Our starting design is a helical minibinder of 93 residues, which lays its second and third helices across the strands, loops and a helical patch of Thymocyte nuclear protein 1 from Arecaceae. Every structure and binding effect here is inferred by computation, and none has been measured.

The target's sequence is: MGKRRYWLLKTEPKEWSWEDQRSNGGISQWDGVKNRQALNHMKAMRKGDRCFFYHSGPSNRRIVGVVEVTRPWYATSGEEGAVDVRELGEMRCPVHLKDIKAEAAMKGFALLRQPRLSVVPVPEGIWERLCEMGGGFADDGEPAEEEED

The binder starts as: DSEEINREIRRFLERFSPEERRRLLRILLRFKPFYLAHQIALFALNTRIRDKIDAGGEESISKEEKEFLEAYEALRKFYRLTIRVIKTLKELQ

Predicted complex (target, then binder):
């Protein structure tokens, strides 16, 4: 019941990239979500939930990192609001949308079924598979496998 | 909206000569570290004020703190706009 939930947050790198997140001390307010379904997902987030940081756009569609929710939804102006996130770690290998589409375990995954949805719920099993596909992220609590560069 | 803003920024910047764009980019890159340090400090203050609200409600913060929260939202958006301008200038090089 109180289990951590998992999400995926889409951002266009021209607006706010993983490198921007890291340069900003690993922190940011995640805002500007206007789609009703996406907004409902953001309002469901809890402190400690984890989100894939996903680069959207025409040619850069991939999971590149993981952030953690540090402050759940709060109003910033009128009906506008945000959640606060902090960097947990960079994916050891980015997980590209083309590889996600090819994976049989992703059947029914909202990322694929609703390509315009900018805040995507990620079932725990899909989260685990995506982390496995990317080799995990830098600070996931797992011992680093000995990957030689 | 986001694509419209990007398009408007590009259209505006294309009105300048390549030399003017290079000069603007150089200036913005010189000041970017100060903007970043400033934004990190502002976020820390924003977080402290939000922590007060979480602990004691909106009535637990001063009028000045409420005014800061509103101003912070504008400053954060301006910083995000500056990042877009820098990235667009790099693309136009």

On binder helix 2, F43 rests against the target's I27, Q29 and D84, while R50, D51 and D54 gather around target R71. On helix 3, Y79, R80 and I83 meet target W16, and R84, K87 and E91 form salt bridges with the target's E15, D20 and K14, respectively. We compare each variant with the best design so far, which we call the reference.

We begin with Q39E/E73Q, and it ranks higher than the start. Binder position 39 only grazes target N24 either way. Binder Q73 keeps the hydrogen bond to target Q29 and the contact with target T76, but no longer holds a negative charge near target D31. Relief of that repulsion is a plausible reason, though we cannot separate the two replacements. Both go into the reference.

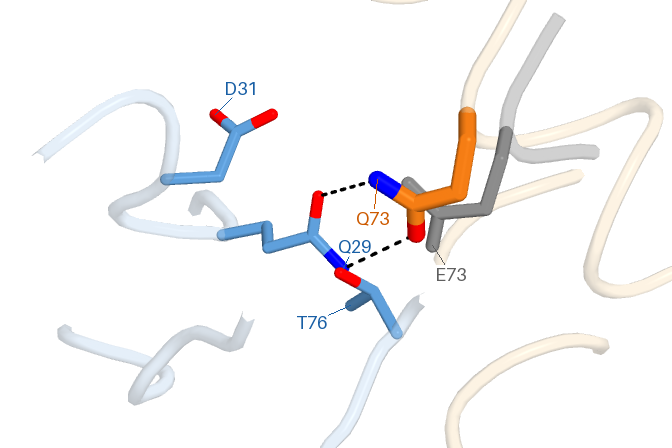
Here is E73Q beside target Q29, D31 and T76, with the old side chain in gray, the new one in orange and the target's residues in blue. The close-ups each come from a single predicted structure, whose polar contacts are dashed; the discussion ignores those that don't recur across predictions.

With R80D/I83W, predicted binding is far weaker. In the reference, binder R80 forms salt bridges with target E15 and D31, and binder I83 fits against target W16 and D20. The variant cannot be placed reliably, so we have no new contacts to read. An acid among acids could be at fault, as could an oversized ring.

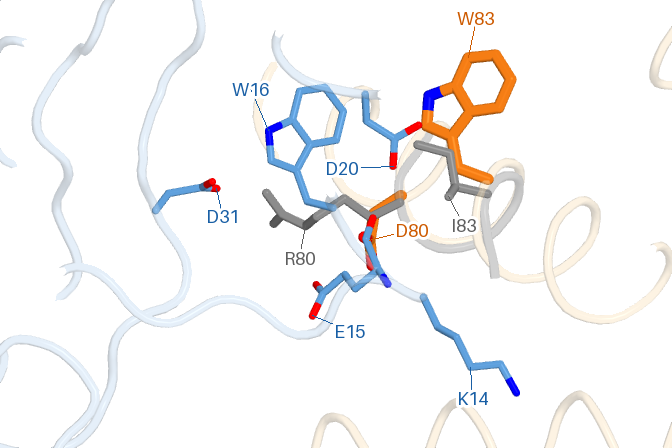
R80D/I83W is laid onto the earlier design's pose, among target K14, E15, W16, D20 and D31.

F43H/R80N comes out far behind in the prediction, again with no dependable placement. Binder F43 had covered target I27, S28, Q29 and D84, and histidine is smaller and more polar. Asparagine at binder position 80 lacks arginine's reach and charge. Either replacement might account for the loss.

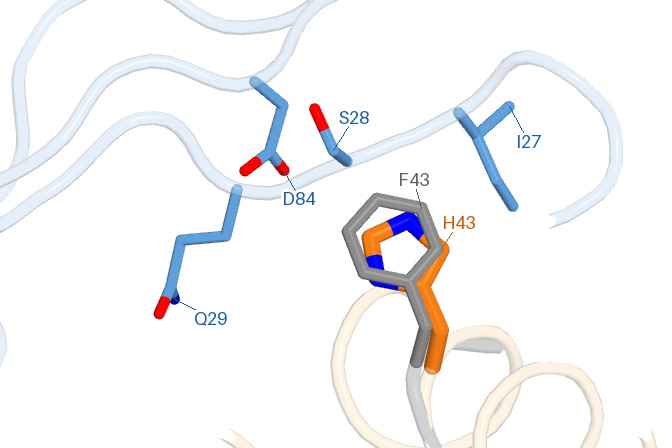
F43H is shown with target I27, S28, Q29 and D84.

Next is R50Y/R76Q, which ranks lower. Binder Y50 still lies against target R71 and Y74, but loses the hydrogen bond to the backbone of target A75. Binder Q76 only brushes target Q29, whose backbone the arginine had bonded to. The salt bridge from binder R80 to target E15 also goes, leaving us several possible causes.

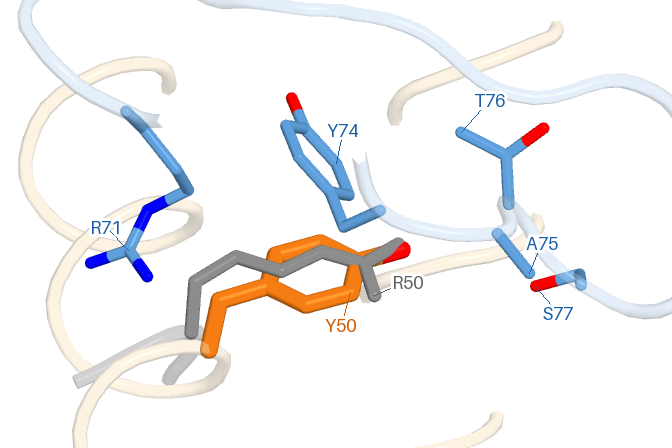
R50Y appears beside target R71, Y74, A75, T76 and S77.

I83W/R84N gives a large predicted loss. Binder W83 keeps contact with target W16 but leaves D20. Binder N84 scarcely reaches target K14, whereas the arginine paired with target E12 and E15, and binder R80 lets go of E15 as well. Leaving this acidic loop short of positive partners is probably costly, although the tryptophan may share the blame.

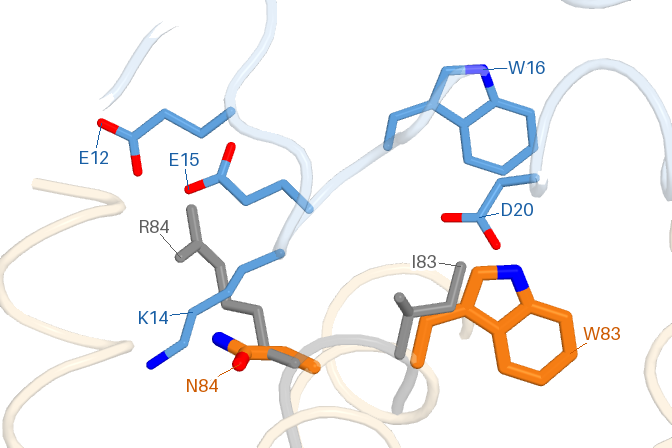
I83W/R84N is drawn with target E12, K14, E15, W16 and D20.

Now a single replacement, E39R, which underperforms badly in silico. Where the glutamate hardly met target N24, the arginine contacts target W16, forms a salt bridge with D20 and hydrogen-bonds to S23 and N24. Those contacts do not explain the result. Elsewhere some bonds form, but binder N6 loses target E12 and binder R80 loses target E15, so the long side chain may disturb how the binder sits. Added contacts need not mean a better design.

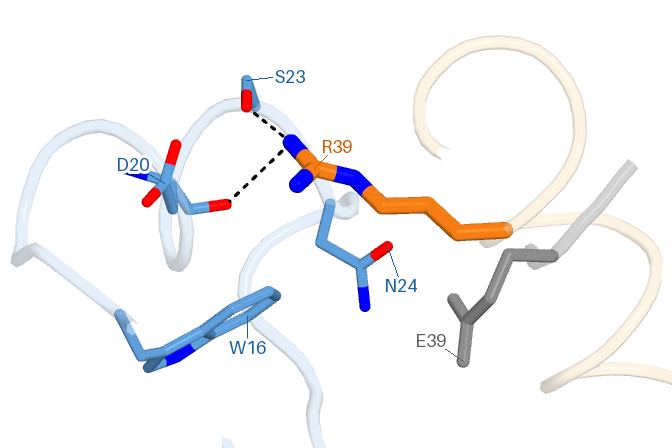
E39R is shown among target W16, D20, S23 and N24.

N6D/D54E leaves predicted binding about the same. Binder E54 preserves the salt bridge with target R71. Binder D6 stays against target K14, but trades a hydrogen bond to target E12 for a like charge nearby. The pair seems tolerated, and we keep the reference as it is.

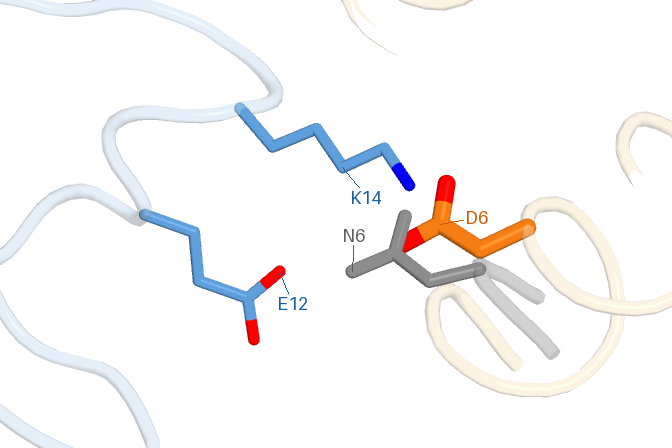
N6D appears next to target E12 and K14.

R50M/R80N ranks far lower. Binder M50 retains contact with target R71 and Y74, without the backbone bond to A75. Binder N80 gives up the salt bridges to target E15 and D31, and now merely skims D31. Every variant that removes binder R80 has fallen far behind, which points to that arginine, though each carries a second replacement.

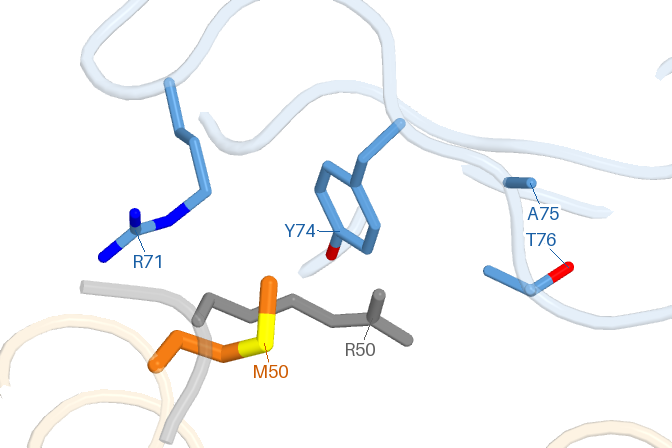
R50M is drawn with target R71, Y74, A75 and T76.

For I40V/R50L, the prediction is essentially unchanged, and the reference stays. Binder V40 still meets target N24. Binder L50 lies against target R71 and Y74 and, like tyrosine and methionine, makes no bond to A75. That bond therefore looks dispensable, which shifts suspicion in the earlier pairs toward R76Q and R80N.

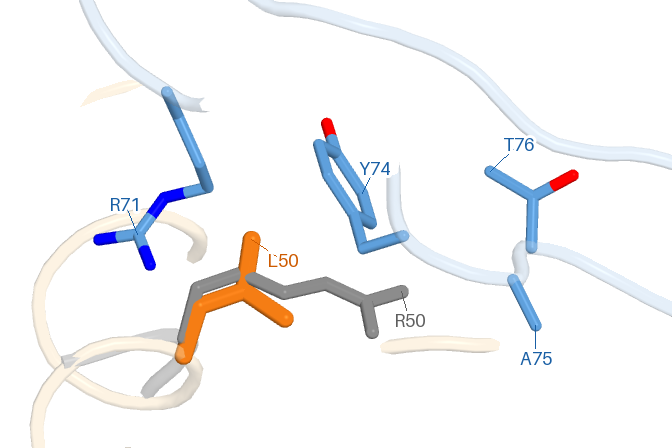
R50L is shown beside target R71, Y74, A75 and T76.

T47R brings a predicted gain. Binder position 47 makes a backbone hydrogen bond to target R71 both before and after, so the contacts offer no explanation. Because it comes alone, though, we can credit this replacement, and it joins the reference.

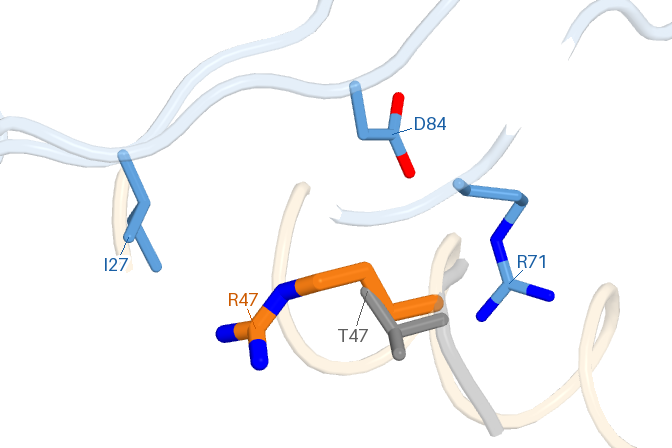
T47R appears with target I27, R71 and D84.

E39S/R76W outperforms that new reference in silico. The small serine hydrogen-bonds to target N24, which the glutamate only grazed. Binder R76 had bonded to the backbone of target Q29 and paired with D31; the tryptophan spreads over target W16, S28 and Q29 and hydrogen-bonds to D31. Either the polar fit or the broad ring could help, and we carry both forward.

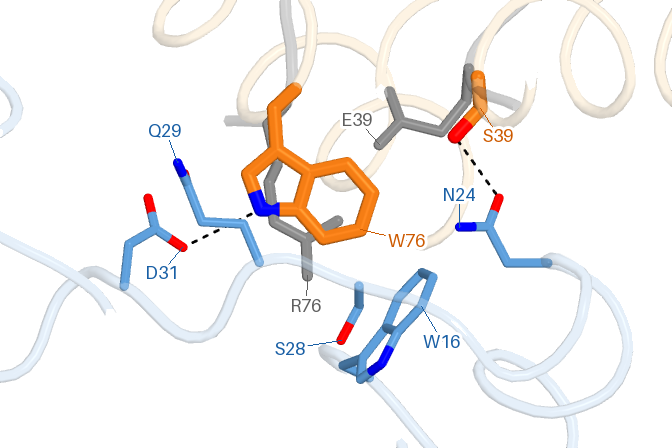
E39S/R76W is drawn among target W16, N24, S28, Q29 and D31.

With Y79K, we get a large predicted loss. The lysine still touches target W16 and even adds a hydrogen bond to target N24. A likely reading is that a flexible chain is a poor substitute for an aromatic ring against tryptophan, and that partly burying a charge costs more than the bond returns.

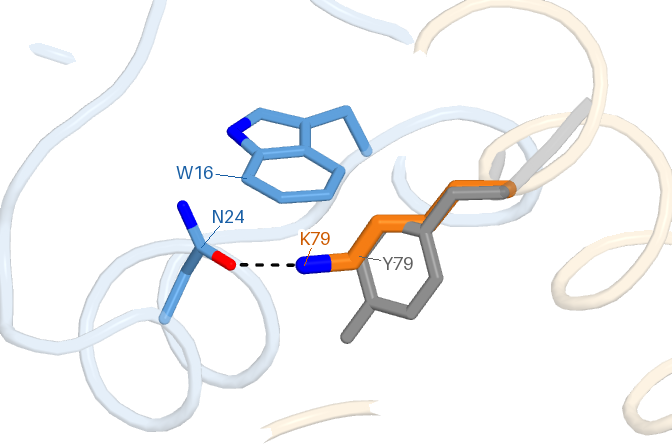
Y79K is shown with target W16 and N24.

Y79K/K87M also comes out far behind in the prediction. Binder K79 behaves as before. Binder M87 stays against target K14, but loses the salt bridge to target D20 and the hydrogen bond to the backbone of target P13. Since Y79K alone does so poorly, we learn little about the methionine.

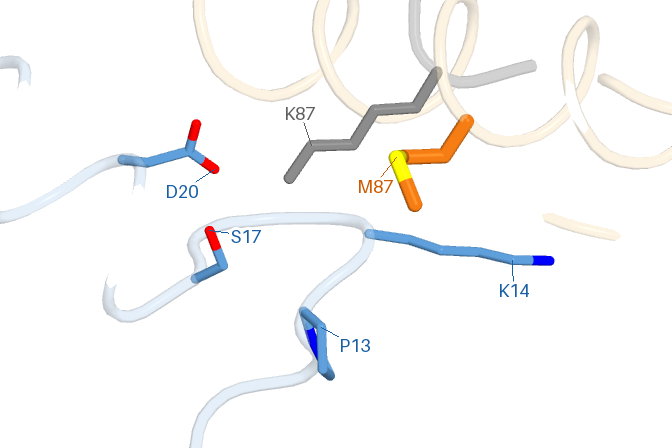
K87M appears beside target P13, K14, S17 and D20.

The reversal W76R ranks about level with the reference. The arginine bonds to the backbone of target Q29 and gives up the ring's wider contacts. This variant still has binder S39, which suggests that the serine supplies much of the gain from E39S/R76W. The reference keeps its tryptophan.

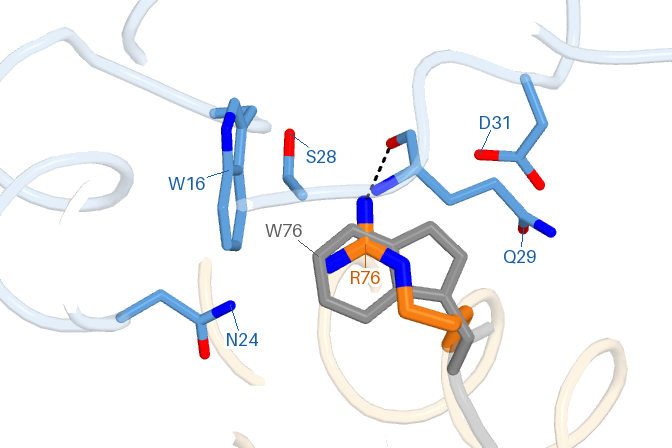
W76R is drawn with target W16, N24, S28, Q29 and D31.

Predicted binding is weaker with R84E. The glutamate touches target K14, but the salt bridge to target E15 turns into a meeting of like charges. That repulsion is the likely cause, and new hydrogen bonds from binder R47 to target T70 apparently do not make up for it.

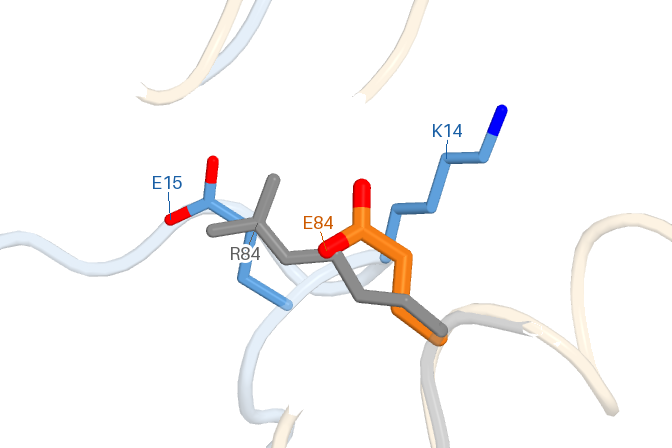
R84E is shown next to target K14 and E15.

K87N underperforms in silico. The asparagine stays against target K14 and bonds to its backbone, but the lysine's salt bridge to target D20 and bond to the backbone of P13 are gone, as is the bond from binder T88 to target K14. A short neutral side chain seems unable to stand in for a long positive one here.

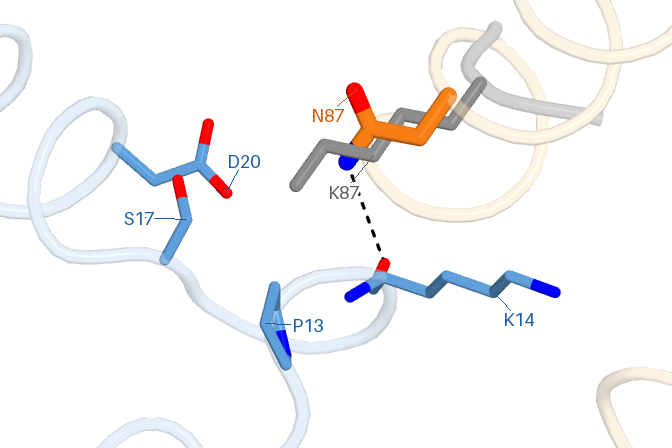
K87N appears with target P13, K14, S17 and D20.

Our best design overall is thus Q39S/T47R/E73Q/R76W relative to the start. It ranks far higher than the starting design, and its interface is predicted with confidence.

Its sequence is: DSEEINREIRRFLERFSPEERRRLLRILLRFKPFYLAHSIALFALNRRIRDKIDAGGEESISKEEKEFLEAYQALWKFYRLTIRVIKTLKELQ

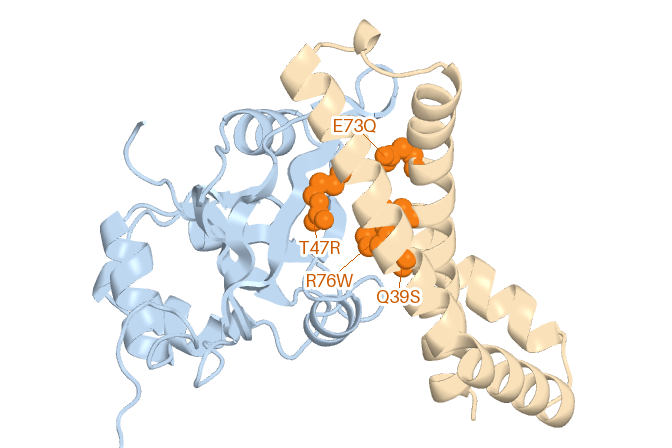
The whole final complex shows the target in pale blue and the binder in pale orange, with the side chains that differ from the start as orange spheres.

So what does this target want? Around target W16, the predictions favor an aromatic ring at binder position 79, with isoleucine retained at 83. For the target's acidic E15, D20 and D31, they favor long positive side chains at binder positions 84, 87 and 80, respectively, and a neutral glutamine at 73. On helix 2 they favor a small polar serine at 39 facing target N24, phenylalanine at 43 over target I27, and arginine at 47, while the acids at 51 and 54 pair with target R71. Our evidence for binder positions 43, 73, 80 and 83 comes only from paired replacements. There appears to be latitude for arginine or leucine at binder position 50, and for tryptophan or arginine at 76. In the binder, the predictions argue against arginine at 39, lysine at 79, probably tryptophan at 83, and taking away the positive charges that face the target's acids.